User: The target is an SRPBCC family protein from Bacteroidota: MKMIYKVSQKFTFKCSTEKLWNLITSPECLELFHPFCKENKVLLWDSAENKKDYIIYLNGLKYYREFFRWEEKKYFELFIGKLNGKKSKVKWKIMHSTKKDHTILEIEVFPYRTSKIPKFIIYSLVFAIYIKPMLKKYLKSVLRGINWYLNNKSPVPKSHFGNHSWFE

The starting nanobody, numbered sequentially, is: QVQLVESGGGLVQPGGRLRLSCAASGFITRINMMQWYRQSPGTERELVAAIFLIIDDTDYGDSVKGRFTISRDNAKTTVYLEMNSLKPEDTATYYCSAMKGRIKYWGRGTQVTVSS

A model of the two together, with the target as the first chain:
Amino acid sequence: MKMIYKVSQKFTFKCSTEKLWNLITSPECLELFHPFCKENKVLLWDSAENKKDYIIYLNGLKYYREFFRWEEKKYFELFIGKLNGKKSKVKWKIMHSTKKDHTILEIEVFPYRTSKIPKFIIYSLVFAIYIKPMLKKYLKSVLRGINWYLNNKSPVPKSHFGNHSWFE
Amino acid sequence: QVQLVESGGGLVQPGGRLRLSCAASGFITRINMMQWYRQSPGTERELVAAIFLIIDDTDYGDSVKGRFTISRDNAKTTVYLEMNSLKPEDTATYYCSAMKGRIKYWGRGTQVTVSS
């Protein structure tokens, strides 16, 4: 039996698709809107499917992002994790809103499964009770950070929407 | 390292116009915002105009709104300030600044003098 462990959050922004896309695809943009980002540096930014960077979180944790799918003004997909470690899959997708001058962004995370929890049923419970709520809190803060930057035109203050024990 | 060079300042009569330029060089990739500030002797440096390069927005100080326009060169990280209907009160040293991530860089400034 195959189980898909996914966490998603979406937010409706009062802006054009182009403005939102330009913000979330700009090199090193996580420093602008990601409230848990200490540093975001590009390693490779050549083509639609050959982009790599890293993020250093507030607690020093360093994750590498490897973009493997890119559809201009629609979505991108990436793998994220420690160098030579297990990777989670992430998708950022833009959807058109029924409200005029609004754009929806959804971020979906497919987290890697830790080897510390080998049993399928026990992991499903840990995911539902712990992993999913923690990831939802994280994604909500990132989306609110994007909204902050769009409205205030300045980098989001660190931990502005509350602390997160995984990243600070 | 980003270097900023302002040009286009000078002496102009009240009601006149000037165009300032700010050319960025060095590690200019990922500049997210460029601004014009001004400062007269005995005053604090004040924001005149800003252009937010990633989201393509502009903003202006109240005293210059409607008279000044900030714009950019699409091919280069060069920013302009078109100054119209100049007044003696606009006399100041005008400084360009650029924001890269959270780091702010400053130019040396260019003098604008509005005098009859």

Expert: All structures and effects on binding here are computed, not measured.

User: Would I regret ordering the binder mutation methionine 33 to glutamine?

Expert: No, predicted binding improves greatly, making this the baseline. In CDR1, Met33 has no steady contact and Gln33 only grazes target Lys153, so the contacts don't explain the gain.

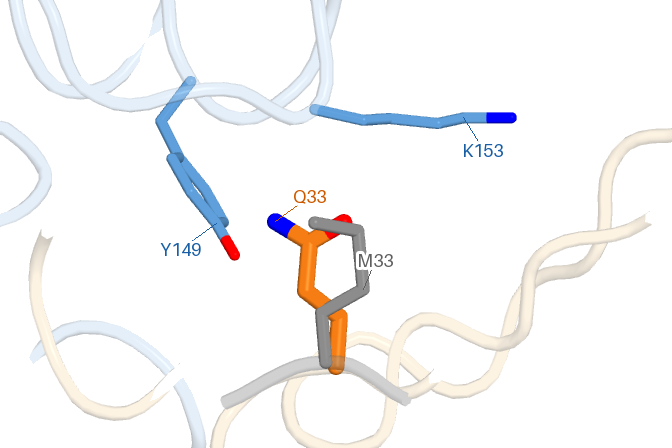
Methionine 33 to glutamine near Tyr149 and Lys153, with the old side chain gray, the new orange and target residues blue. Each close-up shows one of several predicted models, with close polar atoms joined by dashes; only those that persist from model to model count as bonds in the text.

User: Does binding get worse or better with isoleucine 54 to leucine plus aspartate 57 to asparagine?

Expert: Much worse, by prediction. In CDR2, Leu54 still touches target Leu23 and Ser26, adding a backbone hydrogen bond to Asn22. Neutral Asn57 loses the salt bridge to target Lys153, a possible cause, though neither mutation is isolated.

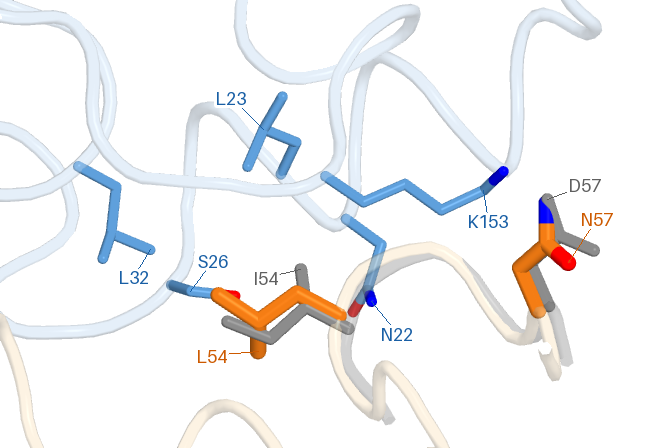
Isoleucine 54 to leucine and aspartate 57 to asparagine, near target Leu23 and Lys153.

User: Would isoleucine 55 to aspartate with aspartate 57 to tyrosine improve on the baseline?

Expert: No, a large setback is predicted. No reliable pose emerges, but the pair puts charge where Ile55 rests against target Lys19, Tyr149 and Lys153, and removes the acid paired with Lys153.

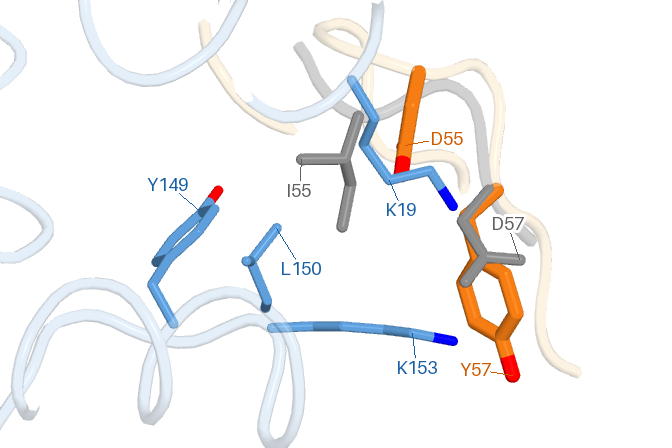
Isoleucine 55 to aspartate and aspartate 57 to tyrosine, overlaid on the earlier pose near target Lys19 and Lys153.

User: Is combining isoleucine 54 to leucine, glycine 101 to alanine and arginine 102 to histidine worth pursuing?

Expert: No, it is expected to bind worse. Leu54 again bonds to target Asn22, and CDR3's Ala101 meets target Glu31. His102 stays against target Pro155 but loses arginine's hydrogen bonds to the Glu31 and Val156 backbones, which may outweigh those additions.

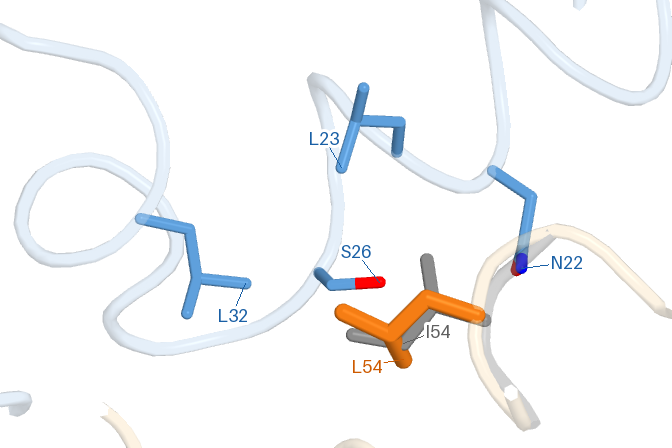
Isoleucine 54 to leucine, near target Asn22, Leu23 and Ser26.

User: Does phenylalanine 52 to valine with glycine 101 to serine outperform the baseline?

Expert: No, it underperforms in the predictions. Ser101 hydrogen-bonds to target Glu31, and Val52 touches target Tyr149 as well as Lys153. Despite these and other gains, Ile54 leaves target Ser26; perhaps removing the ring shifts CDR2.

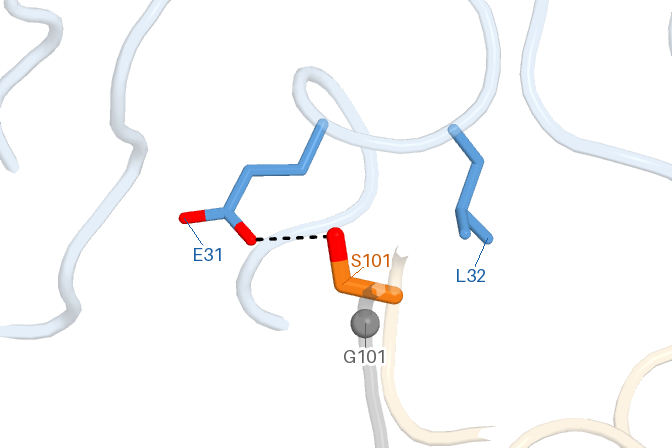
Glycine 101 to serine, near target Glu31 and Leu32.

User: Would I regret ordering isoleucine 55 to leucine with lysine 100 to arginine?

Expert: No, modelled binding improves, and both carry forward. Leu55 keeps isoleucine's partners, while Gln33 gains a hydrogen bond to the target's Lys153 backbone. Arg100 replaces a residue without steady contacts and approaches target Lys41, a like charge, so its benefit is unclear.

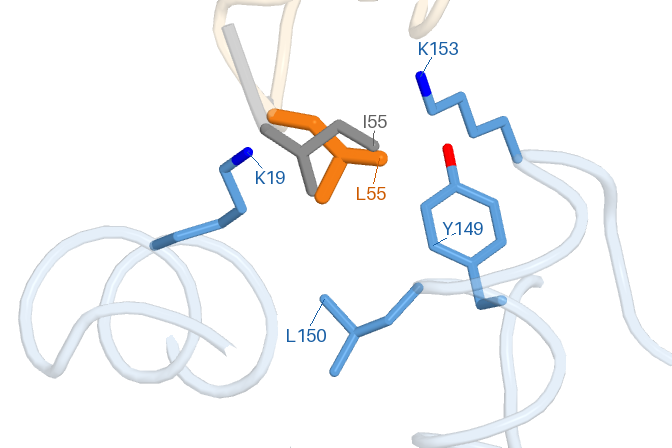
Isoleucine 55 to leucine, near target Lys19, Tyr149 and Lys153.

User: Is binding worse or better with phenylalanine 52 to tyrosine and leucine 55 to phenylalanine?

Expert: Better, by prediction, and this becomes the baseline. Tyr52 stays against target Lys153, while Phe55 additionally reaches target Leu23 and Leu150, plausibly filling a hydrophobic patch more fully. Gln33 gains a hydrogen bond to target Tyr149, though Asp57 loses its Lys153 salt bridge.

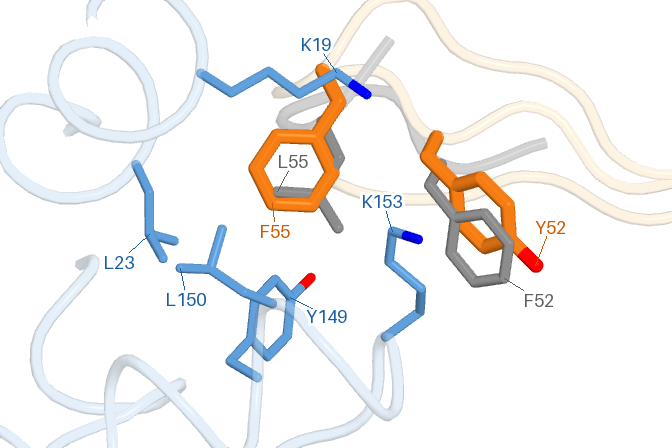
Leucine 55 to phenylalanine and phenylalanine 52 to tyrosine, near target Leu23, Leu150 and Lys153.

User: Would swapping in isoleucine 54 to leucine and phenylalanine 55 to tyrosine improve our hit?

Expert: No, the computed setback is large. Leu54 retains only target Ser26, and Tyr55 only target Lys19 and Tyr149. The hydroxyl may suit the target's leucines poorly, but Leu54 could also be responsible.

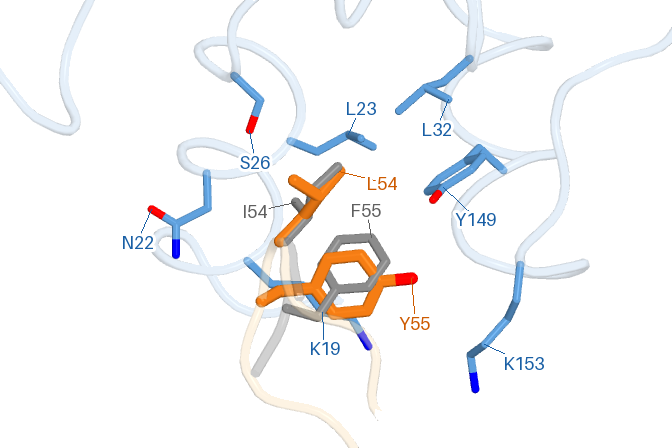
Phenylalanine 55 to tyrosine and isoleucine 54 to leucine, near target Lys19, Leu23 and Tyr149.

User: Is glutamine 33 to serine, with aspartate 57 to glutamine and arginine 102 to phenylalanine, worth pursuing?

Expert: No, predicted binding is far worse. The pose is uncertain, but the replaced residues supply hydrogen bonds to target Tyr149, Lys153, Glu31 and Val156 and a salt bridge to Lys19, probably too much to give up together.

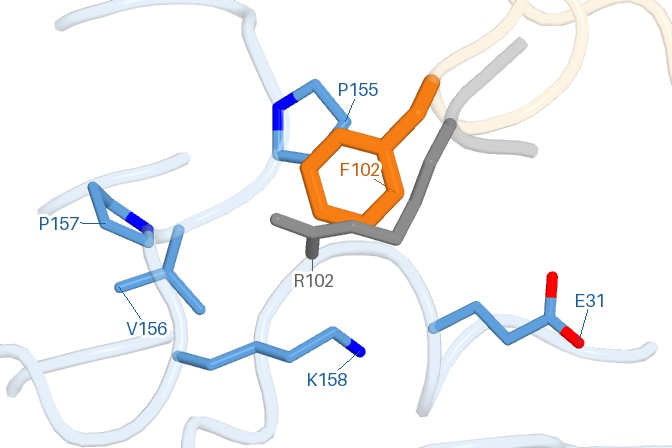
Arginine 102 to phenylalanine, near target Glu31, Pro155 and Val156.

User: Is it fair to say phenylalanine 55 to arginine outperforms the baseline?

Expert: No, it is predicted to fall far short. There is no dependable pose, but a charged group likely fits badly where the ring meets target Leu23, Tyr149 and Leu150, between Lys19 and Lys153.

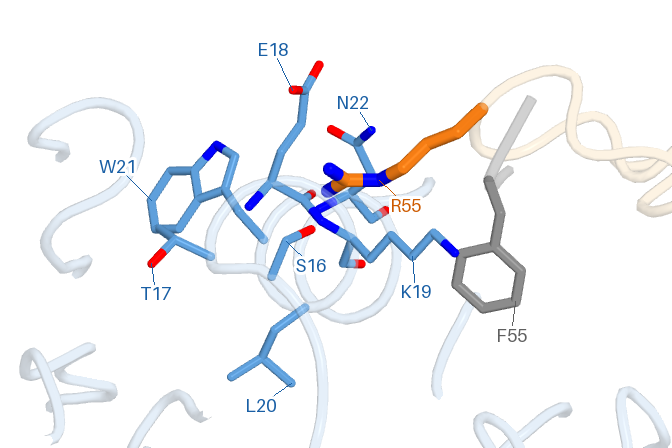
Phenylalanine 55 to arginine, overlaid on the earlier pose near target Lys19 and Asn22.

User: Would I regret ordering phenylalanine 55 to glutamate plus arginine 102 to serine?

Expert: Probably; modelled binding drops sharply. Glu55 hydrogen-bonds to target Tyr149 but abandons Lys19, Leu23 and Leu150. The short Ser102 touches target Pro155 without arginine's backbone bonds. Both losses may matter.

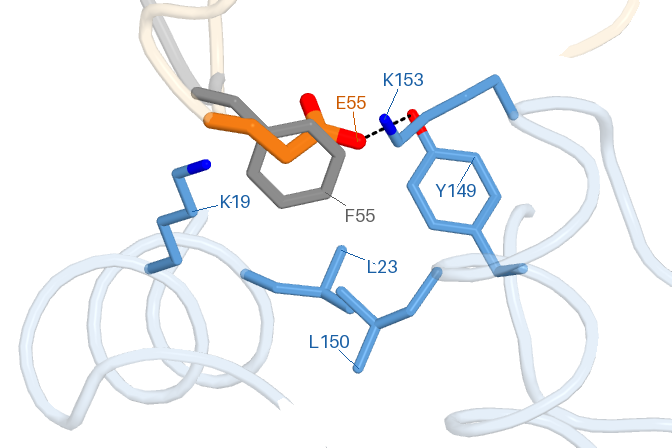
Phenylalanine 55 to glutamate, near target Leu23, Tyr149 and Leu150.

User: Do tyrosine 52 to glutamate and arginine 102 to isoleucine make binding worse or better?

Expert: Far worse, the prediction says. With no trustworthy pose, I can only infer a cost from losing the ring against target Lys153 and arginine's hydrogen bond donors.

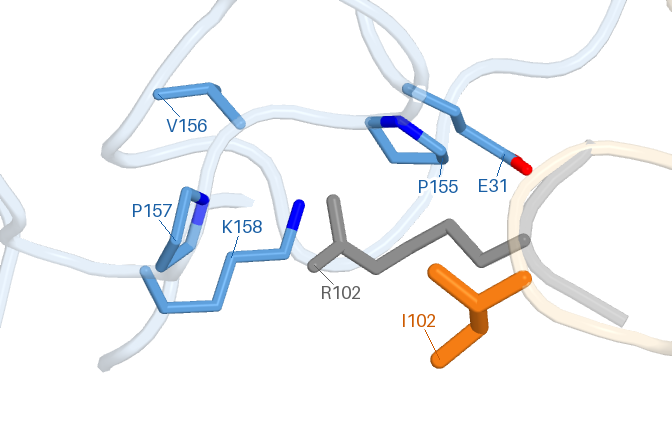
Arginine 102 to isoleucine, near target Glu31, Pro155 and Val156.

User: Would switching phenylalanine 55 to tryptophan improve our hit?

Expert: No, it is a lateral change in predicted binding, so Phe55 stays. Trp55 keeps the same partners and adds a hydrogen bond to the target's Lys19 backbone. The patch seems to accept a larger ring without rewarding it.

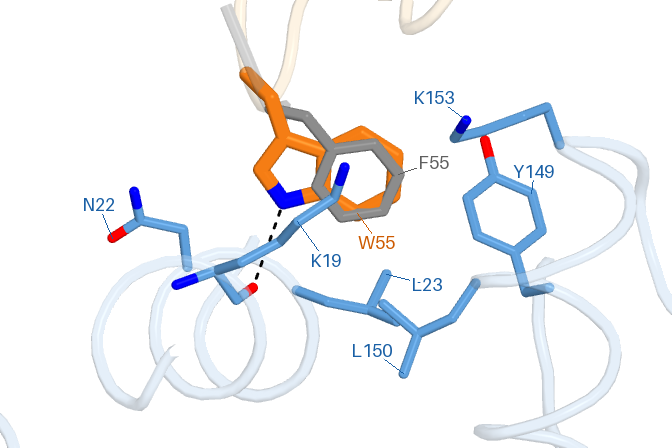
Phenylalanine 55 to tryptophan, near target Lys19, Leu23 and Tyr149.

User: Is arginine 102 to tyrosine worth pursuing?

Expert: No, computed binding weakens. Tyr102 bonds to the target backbone at Pro155 and Val156 instead of Glu31 and Val156. The cost may lie elsewhere: Gln33 loses its bond to target Tyr149, and binder Met99 leaves target Pro155.

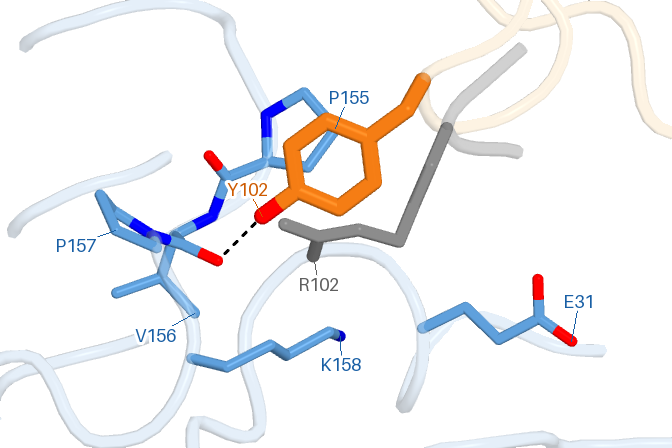
Arginine 102 to tyrosine, near target Glu31, Pro155 and Val156.

User: Does arginine 102 to glutamate outperform the baseline?

Expert: No, it is expected to underperform. Glu102 touches target Pro155 but cannot donate arginine's hydrogen bonds. The same Gln33 and Met99 contacts disappear, as does Ile54's with target Ser26.

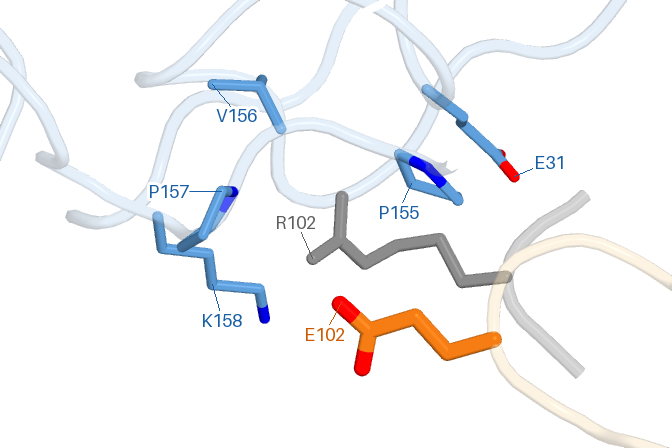
Arginine 102 to glutamate, near target Glu31, Pro155 and Val156.

User: Would I regret ordering tyrosine 52 to glutamine?

Expert: Probably; predicted binding gets much worse. Gln52 leaves target Lys153 and hydrogen-bonds to Tyr149, while the binder's Gln33 loses that bond. This suggests a ring against the lysine is worth more than a polar contact.

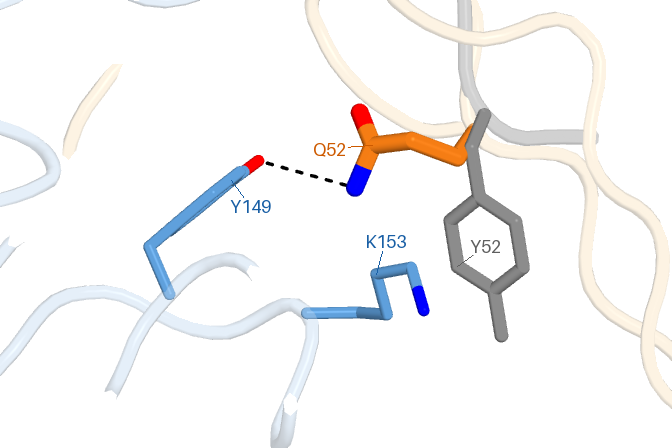
Tyrosine 52 to glutamine, near target Tyr149 and Lys153.

User: Is binding worse or better with arginine 30 to glycine, asparagine 32 to histidine and isoleucine 103 to glutamate?

Expert: Better, as modelled, and all three are kept. Where Asn32 only brushes the target, His32 settles against its Leu32, Tyr149 and Pro155 and hydrogen-bonds to Tyr149, a bond binder Gln33 loses. Gly30 gives up a salt bridge to target Glu28, Asp57 regains one to target Lys153, and position 103 has no steady contact either way. His32 is a plausible contributor, but is never tested alone.

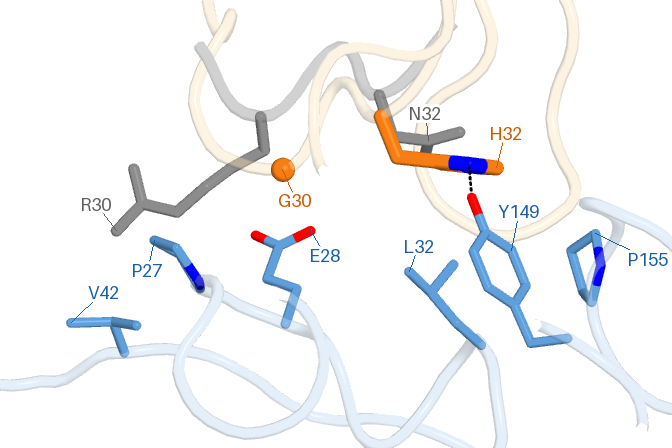
Asparagine 32 to histidine and arginine 30 to glycine, near target Glu28, Leu32 and Tyr149.

User: Which design is best overall?

Expert: That last variant, predicted to bind far better than the start: QVQLVESGGGLVQPGGRLRLSCAASGFITGIHQMQWYRQSPGTERELVAAIYLIFDDTDYGDSVKGRFTISRDNAKTTVYLEMNSLKPEDTATYYCSAMRGREKYWGRGTQVTVSS

It carries Gly30, His32, Gln33, Tyr52, Phe55, Arg100 and Glu103.

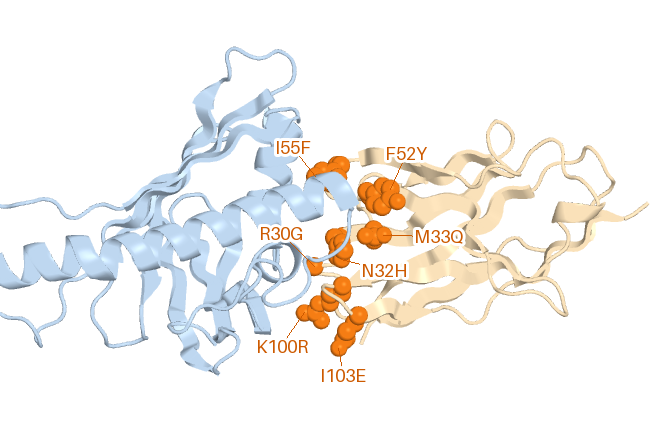
The final complex, with the target pale blue, the binder pale orange and mutated side chains as orange spheres.

User: What does this target want from a binder?

Expert: In CDR2, the predictions favor a large hydrophobic ring at 55, phenylalanine or tryptophan, against target Tyr149 and Leu150, and an aromatic at 52 against target Lys153. Ile54 on target Leu23 and Asp57 pairing with target Lys19 and Lys153 look worth keeping, though neither is changed alone.

In CDR1, they favor glutamine at 33, bonding to the target's Lys153 backbone, and possibly histidine at 32. In CDR3, they favor arginine at 102, which lies against target Pro155 and donates a hydrogen bond to the Val156 backbone.

They discourage charge at 55, removing the ring at 52 and replacing Arg102. A new hydrogen bond alone is a poor guide, since several variants gain one while predicted binding falls.